# Shaping a nanobody against molybdopterin synthase

A proline sits within a helix on the catalytic subunit of bacterial molybdopterin synthase, presenting a small nonpolar ring in a neighborhood rich in glutamates. That surface was the site for a nanobody design, which was mutated at one or two positions at a time, always starting from the current lead. All structures and binding outcomes here came from computation, not from the lab.

Target sequence: MTDLNALVAKIKKETDPDKVGMIVCHNGVVRGTTRAGEKAEFLEIDADWNAWREIIAEMRQAPGISAVEAHLFTGRRQVGDDVMLVAVAGDIRENVFPVFETTVNRLKKEAVRKKEGLSPVR

Starting nanobody: QVQLVEYGGGSVQAGGYLRLSCVASGSLFVLYTMGWYRQAPGKERELVASIDYRDRTNYADSVKGRFTISRDNAKNTVYLQMNSLKPEDTAVYYCAAKWPSSKEPDYWGQGTQVTVSS

Predicted complex (target, then binder):
Amino acid sequence: MTDLNALVAKIKKETDPDKVGMIVCHNGVVRGTTRAGEKAEFLEIDADWNAWREIIAEMRQAPGISAVEAHLFTGRRQVGDDVMLVAVAGDIRENVFPVFETTVNRLKKEAVRKKEGLSPVR
Amino acid sequence: QVQLVEYGGGSVQAGGYLRLSCVASGSLFVLYTMGWYRQAPGKERELVASIDYRDRTNYADSVKGRFTISRDNAKNTVYLQMNSLKPEDTAVYYCAAKWPSSKEPDYWGQGTQVTVSS
């Protein structure tokens, strides 16, 4: 079972504790409403895996970063289900926060494909 | 390793305009704060404009409203549009890249001359 605890445990096991001062995490979940305020029942999730891998590989090269871990739950996801997990570990927040924000934003915009299943209007 | 090359310098009359560009090589361009600095003879190098990874901009008071910095991450390029140029803008203009945790730029271009005549 993949969750944020699993990603954090992996990071702590596989990275140099002398180089890691923080781990920042994103736990994306299915919200019951769209950005436009419509009722949603589910998301269909897919990915451009080439883009996904390229983004993660690039972000791993950033100064002060020890790990970039991400997981995408594909297929149909119900309200409250996880969609995307991201964990970025590094030395100080001035290095980690920009990389974390850029990683989440690029994965969502360039690699993740989603389609909302809306509730019927009655 | 980031290499920076400036283009677009030259001579113009006061009131004119120029557009500088700086092409960066290397990875992670999207995360650098990009800046334009200038240095007139006998003066210290000063920040003219900067743009960070969130596209937040800062300008020296002397250029606000006249200069605009922008970036194109797909082309690894940062621009400086210089309008309403004054003789006081005459200087060598340098492109610089600063990692978010750095206090000073990590990489510099070779510079391009801008000359504004009366």

Residues are numbered sequentially along each chain, not by an antibody scheme, and every mutation is in the nanobody. At the start, its CDR1 lay against the target's E58, M59, A62, P98, V99 and T102. CDR2 met target P98 and E101, while CDR3 reached A62, P63, E94, N95 and P98.

## 1. L28G and P100Q

This pair was predicted to weaken binding sharply. The nanobody's L28 had rested against target E58 and A62, and its P100 against target P98. The mutant could not be placed with confidence, so there were no new contacts to interpret. Both mutations removed nonpolar surface and allowed more loop flexibility, and either could have been responsible.

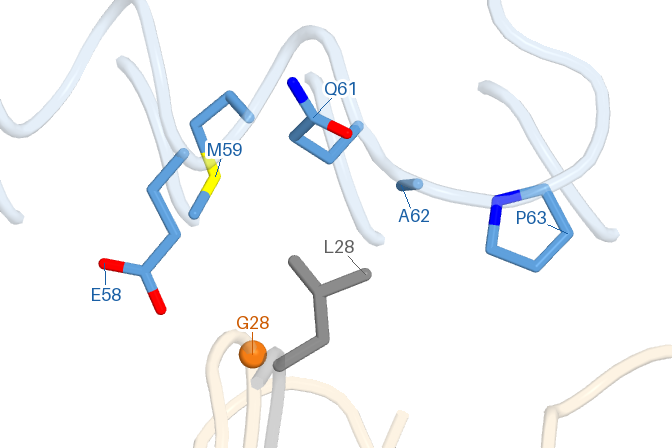
L28G near target E58, M59, Q61, A62 and P63, with the old side chain in gray, the new one in orange and target residues in blue. Dashes in these pictures mark polar contacts in a single prediction; the text counts only contacts that most of the models share.

## 2. L31I

With L31I in CDR1, predicted binding improved. Leucine had touched target M59, P98, V99 and T102. Isoleucine kept only V99 and T102, while the nanobody's W99 gained contact with target V99. Isoleucine is just as hydrophobic but branches closer to the backbone, which may have let the neighboring loops settle more snugly. This mutant became the current lead.

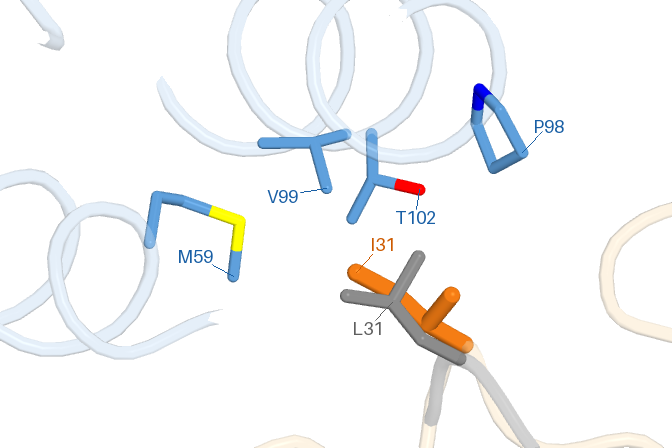
L31I beside target M59, P98, V99 and T102.

## 3. V30E

V30E was computed to be favorable. In the current lead, this CDR1 valine only grazed target T102. The longer glutamate lay against both T102 and R106 and formed a salt bridge with the arginine. Pairing opposite charges at a previously underused position probably explained the gain, and E30 was carried forward.

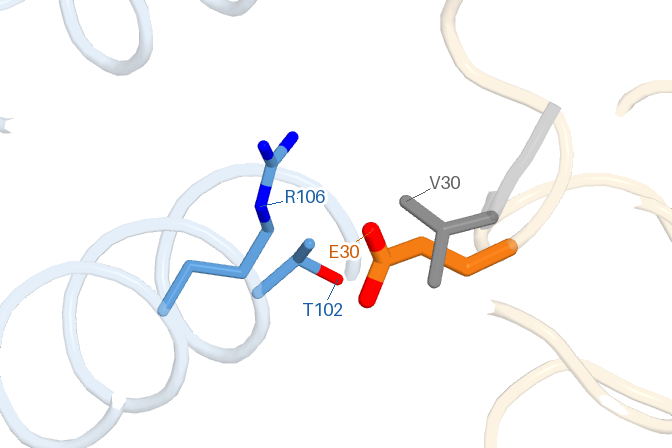
V30E with target T102 and R106.

## 4. Y53M and R54H

These two CDR2 mutations made the nanobody more likely to bind, by the model. Methionine took over tyrosine's contact with target P98. R54, which began with a salt bridge to target E101, was by now hardly touching it, whereas histidine lay against that glutamate and hydrogen-bonded to it. The nanobody's I31 also gained contact with P98.

A flexible nonpolar chain and a compact hydrogen-bond donor plausibly suited these neighbors, though their contributions could not be separated. Both joined the current lead.

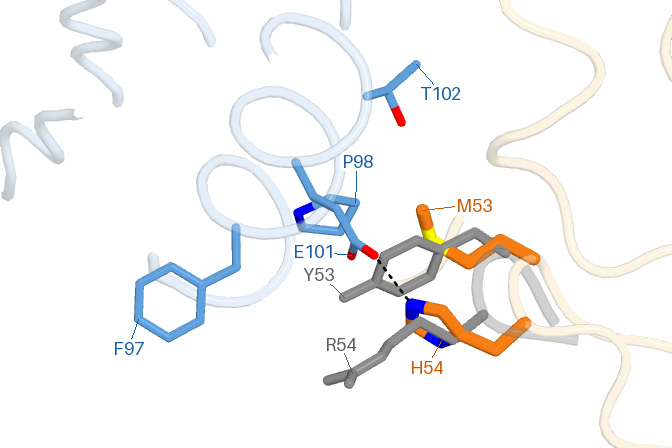
Y53M and R54H among target F97, P98, E101 and T102.

## 5. S27K

Predicted binding was essentially unchanged by S27K. Serine and lysine both touched target E58 from CDR1, but the added positive charge formed no salt bridge. Being near an opposite charge did not guarantee a useful pairing, and S27 stayed.

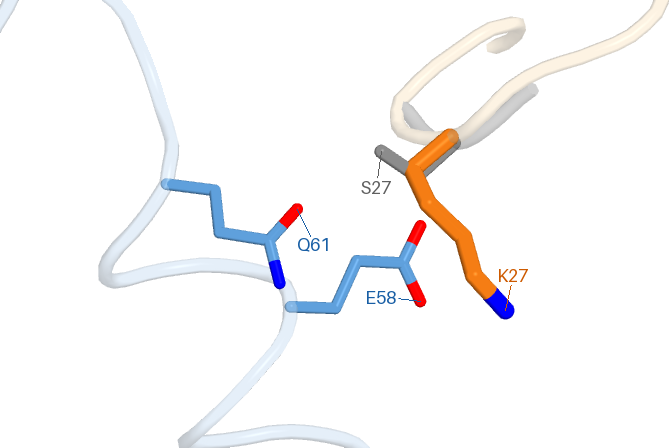
S27K near target E58 and Q61.

## 6. E30I

E30I was predicted to weaken binding. Isoleucine still touched target T102 but lost the contact and salt bridge with R106. The nanobody's L28 also lost its packing and backbone hydrogen bond with target E58. Together with the earlier valine, this suggested that position 30 benefited from charge more than from nonpolar bulk. The glutamate was retained.

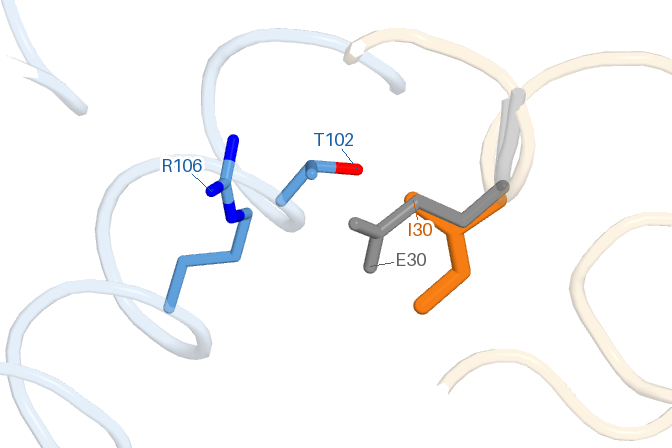
E30I beside target T102 and R106.

## 7. I31Y

With I31Y, the nanobody was far less likely to bind, by the model. Isoleucine had nestled against target P98, V99 and T102, while the tyrosine mutant had no reliable bound arrangement. The aromatic ring may have been too large for that spot, and the mutant was dropped.

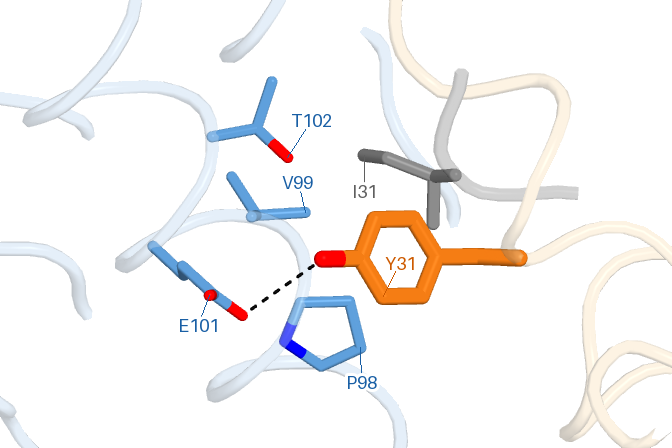
I31Y with target P98, V99, E101 and T102.

## 8. P100R and S101G

This CDR3 pair was computed to be strongly unfavorable. Arginine still touched target P98, as proline had. The nanobody's S101 had lain against target E94 and hydrogen-bonded to N95, but glycine only brushed them. The lost hydrogen bond, a looser loop, or both could have been the cause. Neither mutation was kept.

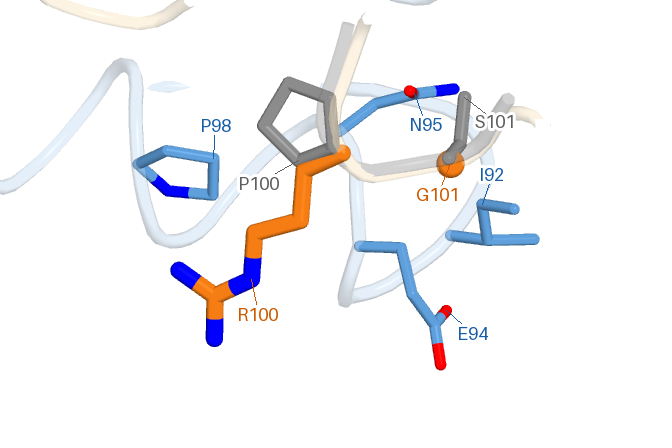
P100R and S101G near target I92, E94, N95 and P98.

## 9. L28T

L28T reduced predicted binding. In the current lead, leucine lay across target E58, M59 and A62, and its backbone hydrogen-bonded to E58. Threonine preserved both interactions with E58 but no longer reached M59 or A62. The shorter, more polar side chain apparently left that nonpolar patch uncovered, so L28 remained.

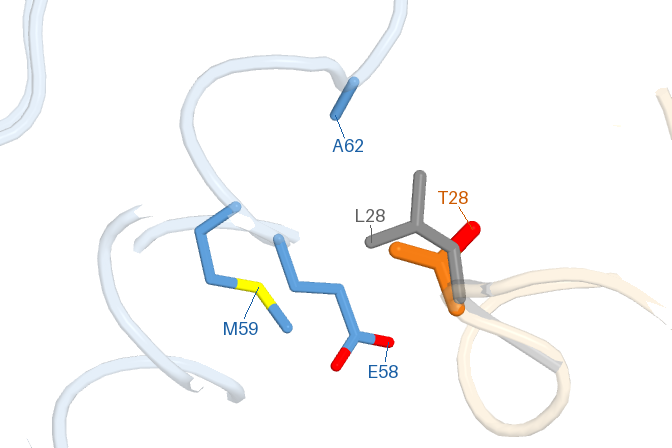
L28T beside target E58, M59 and A62.

## 10. M53E and S101M

Together, these mutations were predicted to weaken binding greatly, and no trustworthy complex emerged. M53E put a charge where methionine had touched target P98, not far from the acidic target E101. S101M removed the hydroxyl at a position that had hydrogen-bonded to target N95. Either was a plausible liability, and the current lead stood.

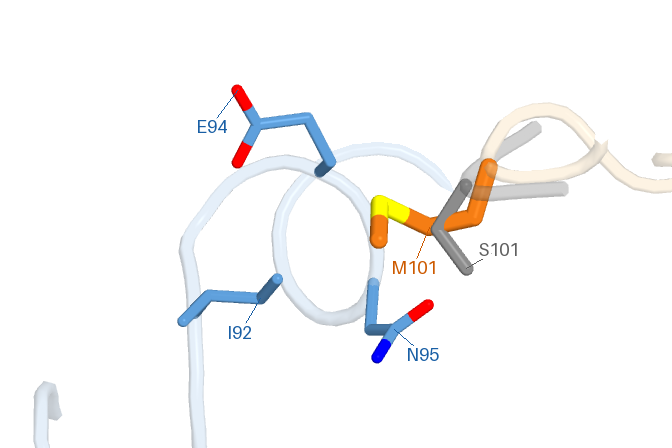
S101M near target I92, E94 and N95.

## 11. I31S

Predicted binding fell steeply with I31S. Serine touched target P98 and made hydrogen bonds to its backbone and to T102, but gave up isoleucine's packing on V99 and T102.

The surroundings shifted too. The nanobody's S27 backbone gained a hydrogen bond to target R106, E30 gained one to target N105, and M53 reached target E101. Meanwhile, E30 lost its salt bridge and L28 lost its hold on target E58. The new polar contacts apparently could not replace a well-seated hydrophobic side chain, and I31 stayed.

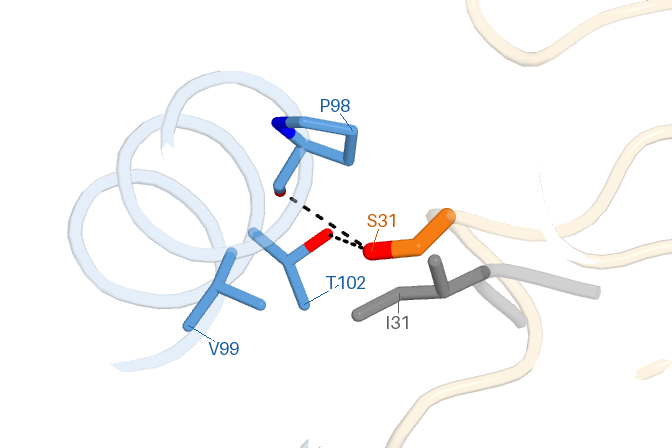
I31S with target P98, V99 and T102.

## 12. L28Y and S101Y

The double tyrosine mutant was much less likely to bind, by the model. Y28 kept leucine's packing partners, added target P63, and hydrogen-bonded to the backbone of E58, Q61 and A62. Y101 touched target E94 but lacked serine's hydrogen bond to N95. The nanobody's S27 also lost target E58, and W99 lost A62. One or both rings may have displaced their neighbors, and the pair was discarded.

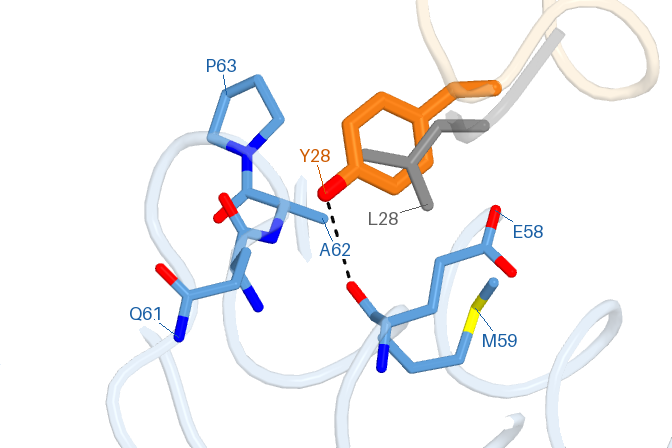
L28Y among target E58, M59, Q61, A62 and P63.

## 13. S27Y and L28Y

This combination was computed to be unfavorable. Y27 touched target E58 just as serine had. Y28 covered E58, M59 and A62 like leucine, with hydrogen bonds to the backbone of E58 and A62. These contacts did not explain the decline. It was milder than in the previous mutant, hinting that S101Y had added to the cost there. The current lead was unchanged.

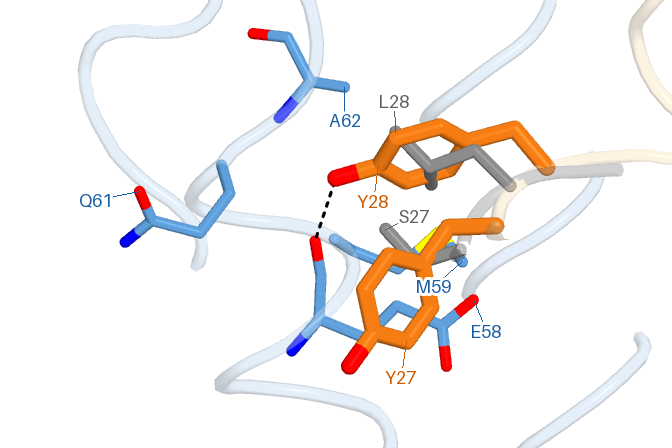
S27Y and L28Y near target E58, M59, Q61 and A62.

## 14. L28E

L28E was predicted to weaken binding severely. The backbone hydrogen bond and packing with target E58 survived, but contact with M59 and A62 vanished, and the new carboxylate sat close to that of E58. Charge repulsion on top of lost packing would explain why glutamate fared worse than threonine. Leucine was kept.

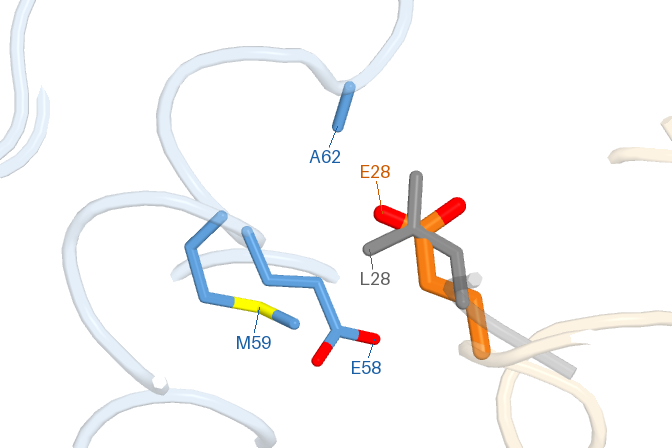
L28E beside target E58, M59 and A62.

## 15. I31L and M53Y

Restoring these two starting residues reduced predicted binding. L31 touched target P98 and T102 but not V99, and the nanobody's W99 lost V99 as well. Y53 kept the contact with P98 and added a hydrogen bond to target E101. The result agreed with the earlier preference for isoleucine, though it could not settle tyrosine's own effect. I31 and M53 remained.

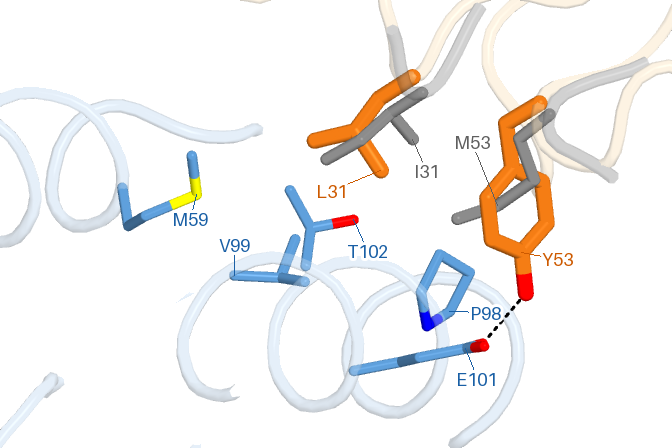
I31L and M53Y with target M59, P98, V99, E101 and T102.

## 16. L28V and S101F

This mutant was less likely to bind, by the model. Valine retained all of leucine's target partners, while phenylalanine touched E94 without serine's hydrogen bond to N95. The nanobody's S27 traded its contact with target E58 for a hydrogen bond to Q61, and W99 lost target A62. The CDR3 losses echoed those in the mutant carrying S101Y, but valine's share was unknown. Neither mutation was adopted.

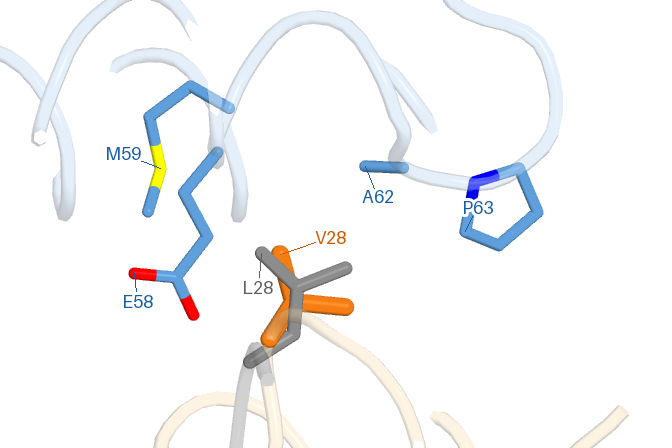
L28V near target E58, M59, A62 and P63.

## 17. P100E

P100E was computed to be highly unfavorable. The nanobody's proline had packed against target P98, whereas glutamate made only glancing contact with P98 and E94. Proline probably supplied both a nonpolar surface and a stiff CDR3 backbone, and an acid near target E94 may have added a further penalty. P100 stayed.

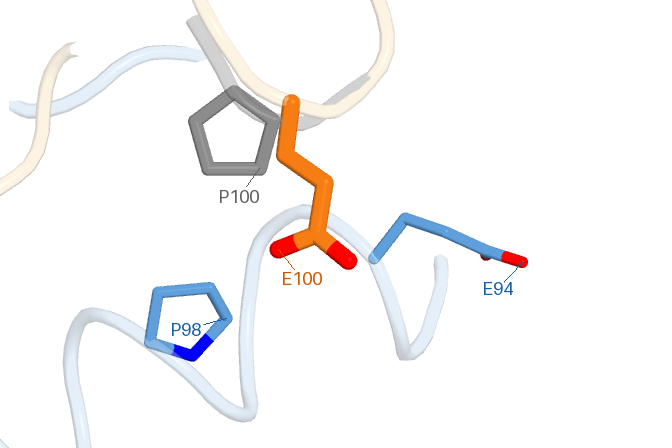
P100E with target E94 and P98.

## 18. S27H

S27H left predicted binding about the same. Histidine touched target E58 as serine had and gained no new interaction. As with lysine, the position seemed tolerant, and serine was retained.

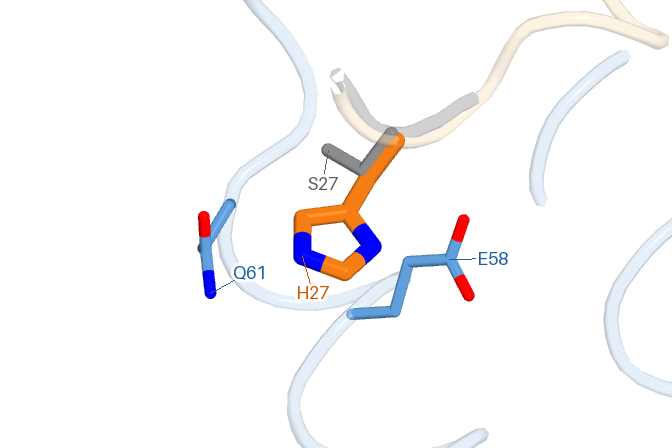
S27H beside target E58 and Q61.

## What this target wants

The best design carried V30E, L31I, Y53M and R54H. It was far more likely to bind than the starting nanobody, by the model, and its interface was predicted with confidence.

Final nanobody: QVQLVEYGGGSVQAGGYLRLSCVASGSLFEIYTMGWYRQAPGKERELVASIDMHDRTNYADSVKGRFTISRDNAKNTVYLQMNSLKPEDTAVYYCAAKWPSSKEPDYWGQGTQVTVSS

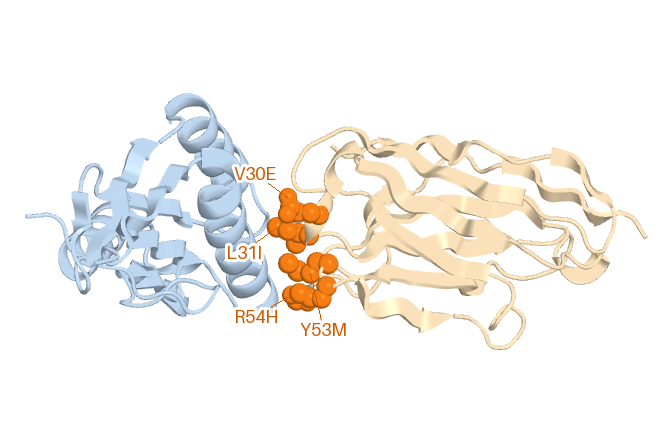
The whole final complex, with the target in pale blue, the nanobody in pale orange and side chains that differ from the start as orange spheres.

The predictions favored medium-sized nonpolar side chains in CDR1: isoleucine at 31 against target P98, V99 and T102, and leucine at 28 across target M59 and A62. Beside them, glutamate at 30 paired with target R106, while position 27 accepted serine, lysine or histidine.

In CDR2, they favored the combination of methionine at 53 on target P98 and histidine at 54 bonding to target E101. In CDR3, they supported keeping proline at 100 against P98 and serine at 101 bonding to N95, although that serine was never changed alone. The nanobody's W99 bridged target A62, P63, N95 and V99, but was never mutated.

The predictions argued against an acid at nanobody position 28 or 100, a short polar residue at 28 or 31, tyrosine at 31, and giving up the charge at 30. Extra hydrogen bonds did not rescue mutants that disturbed the nonpolar packing.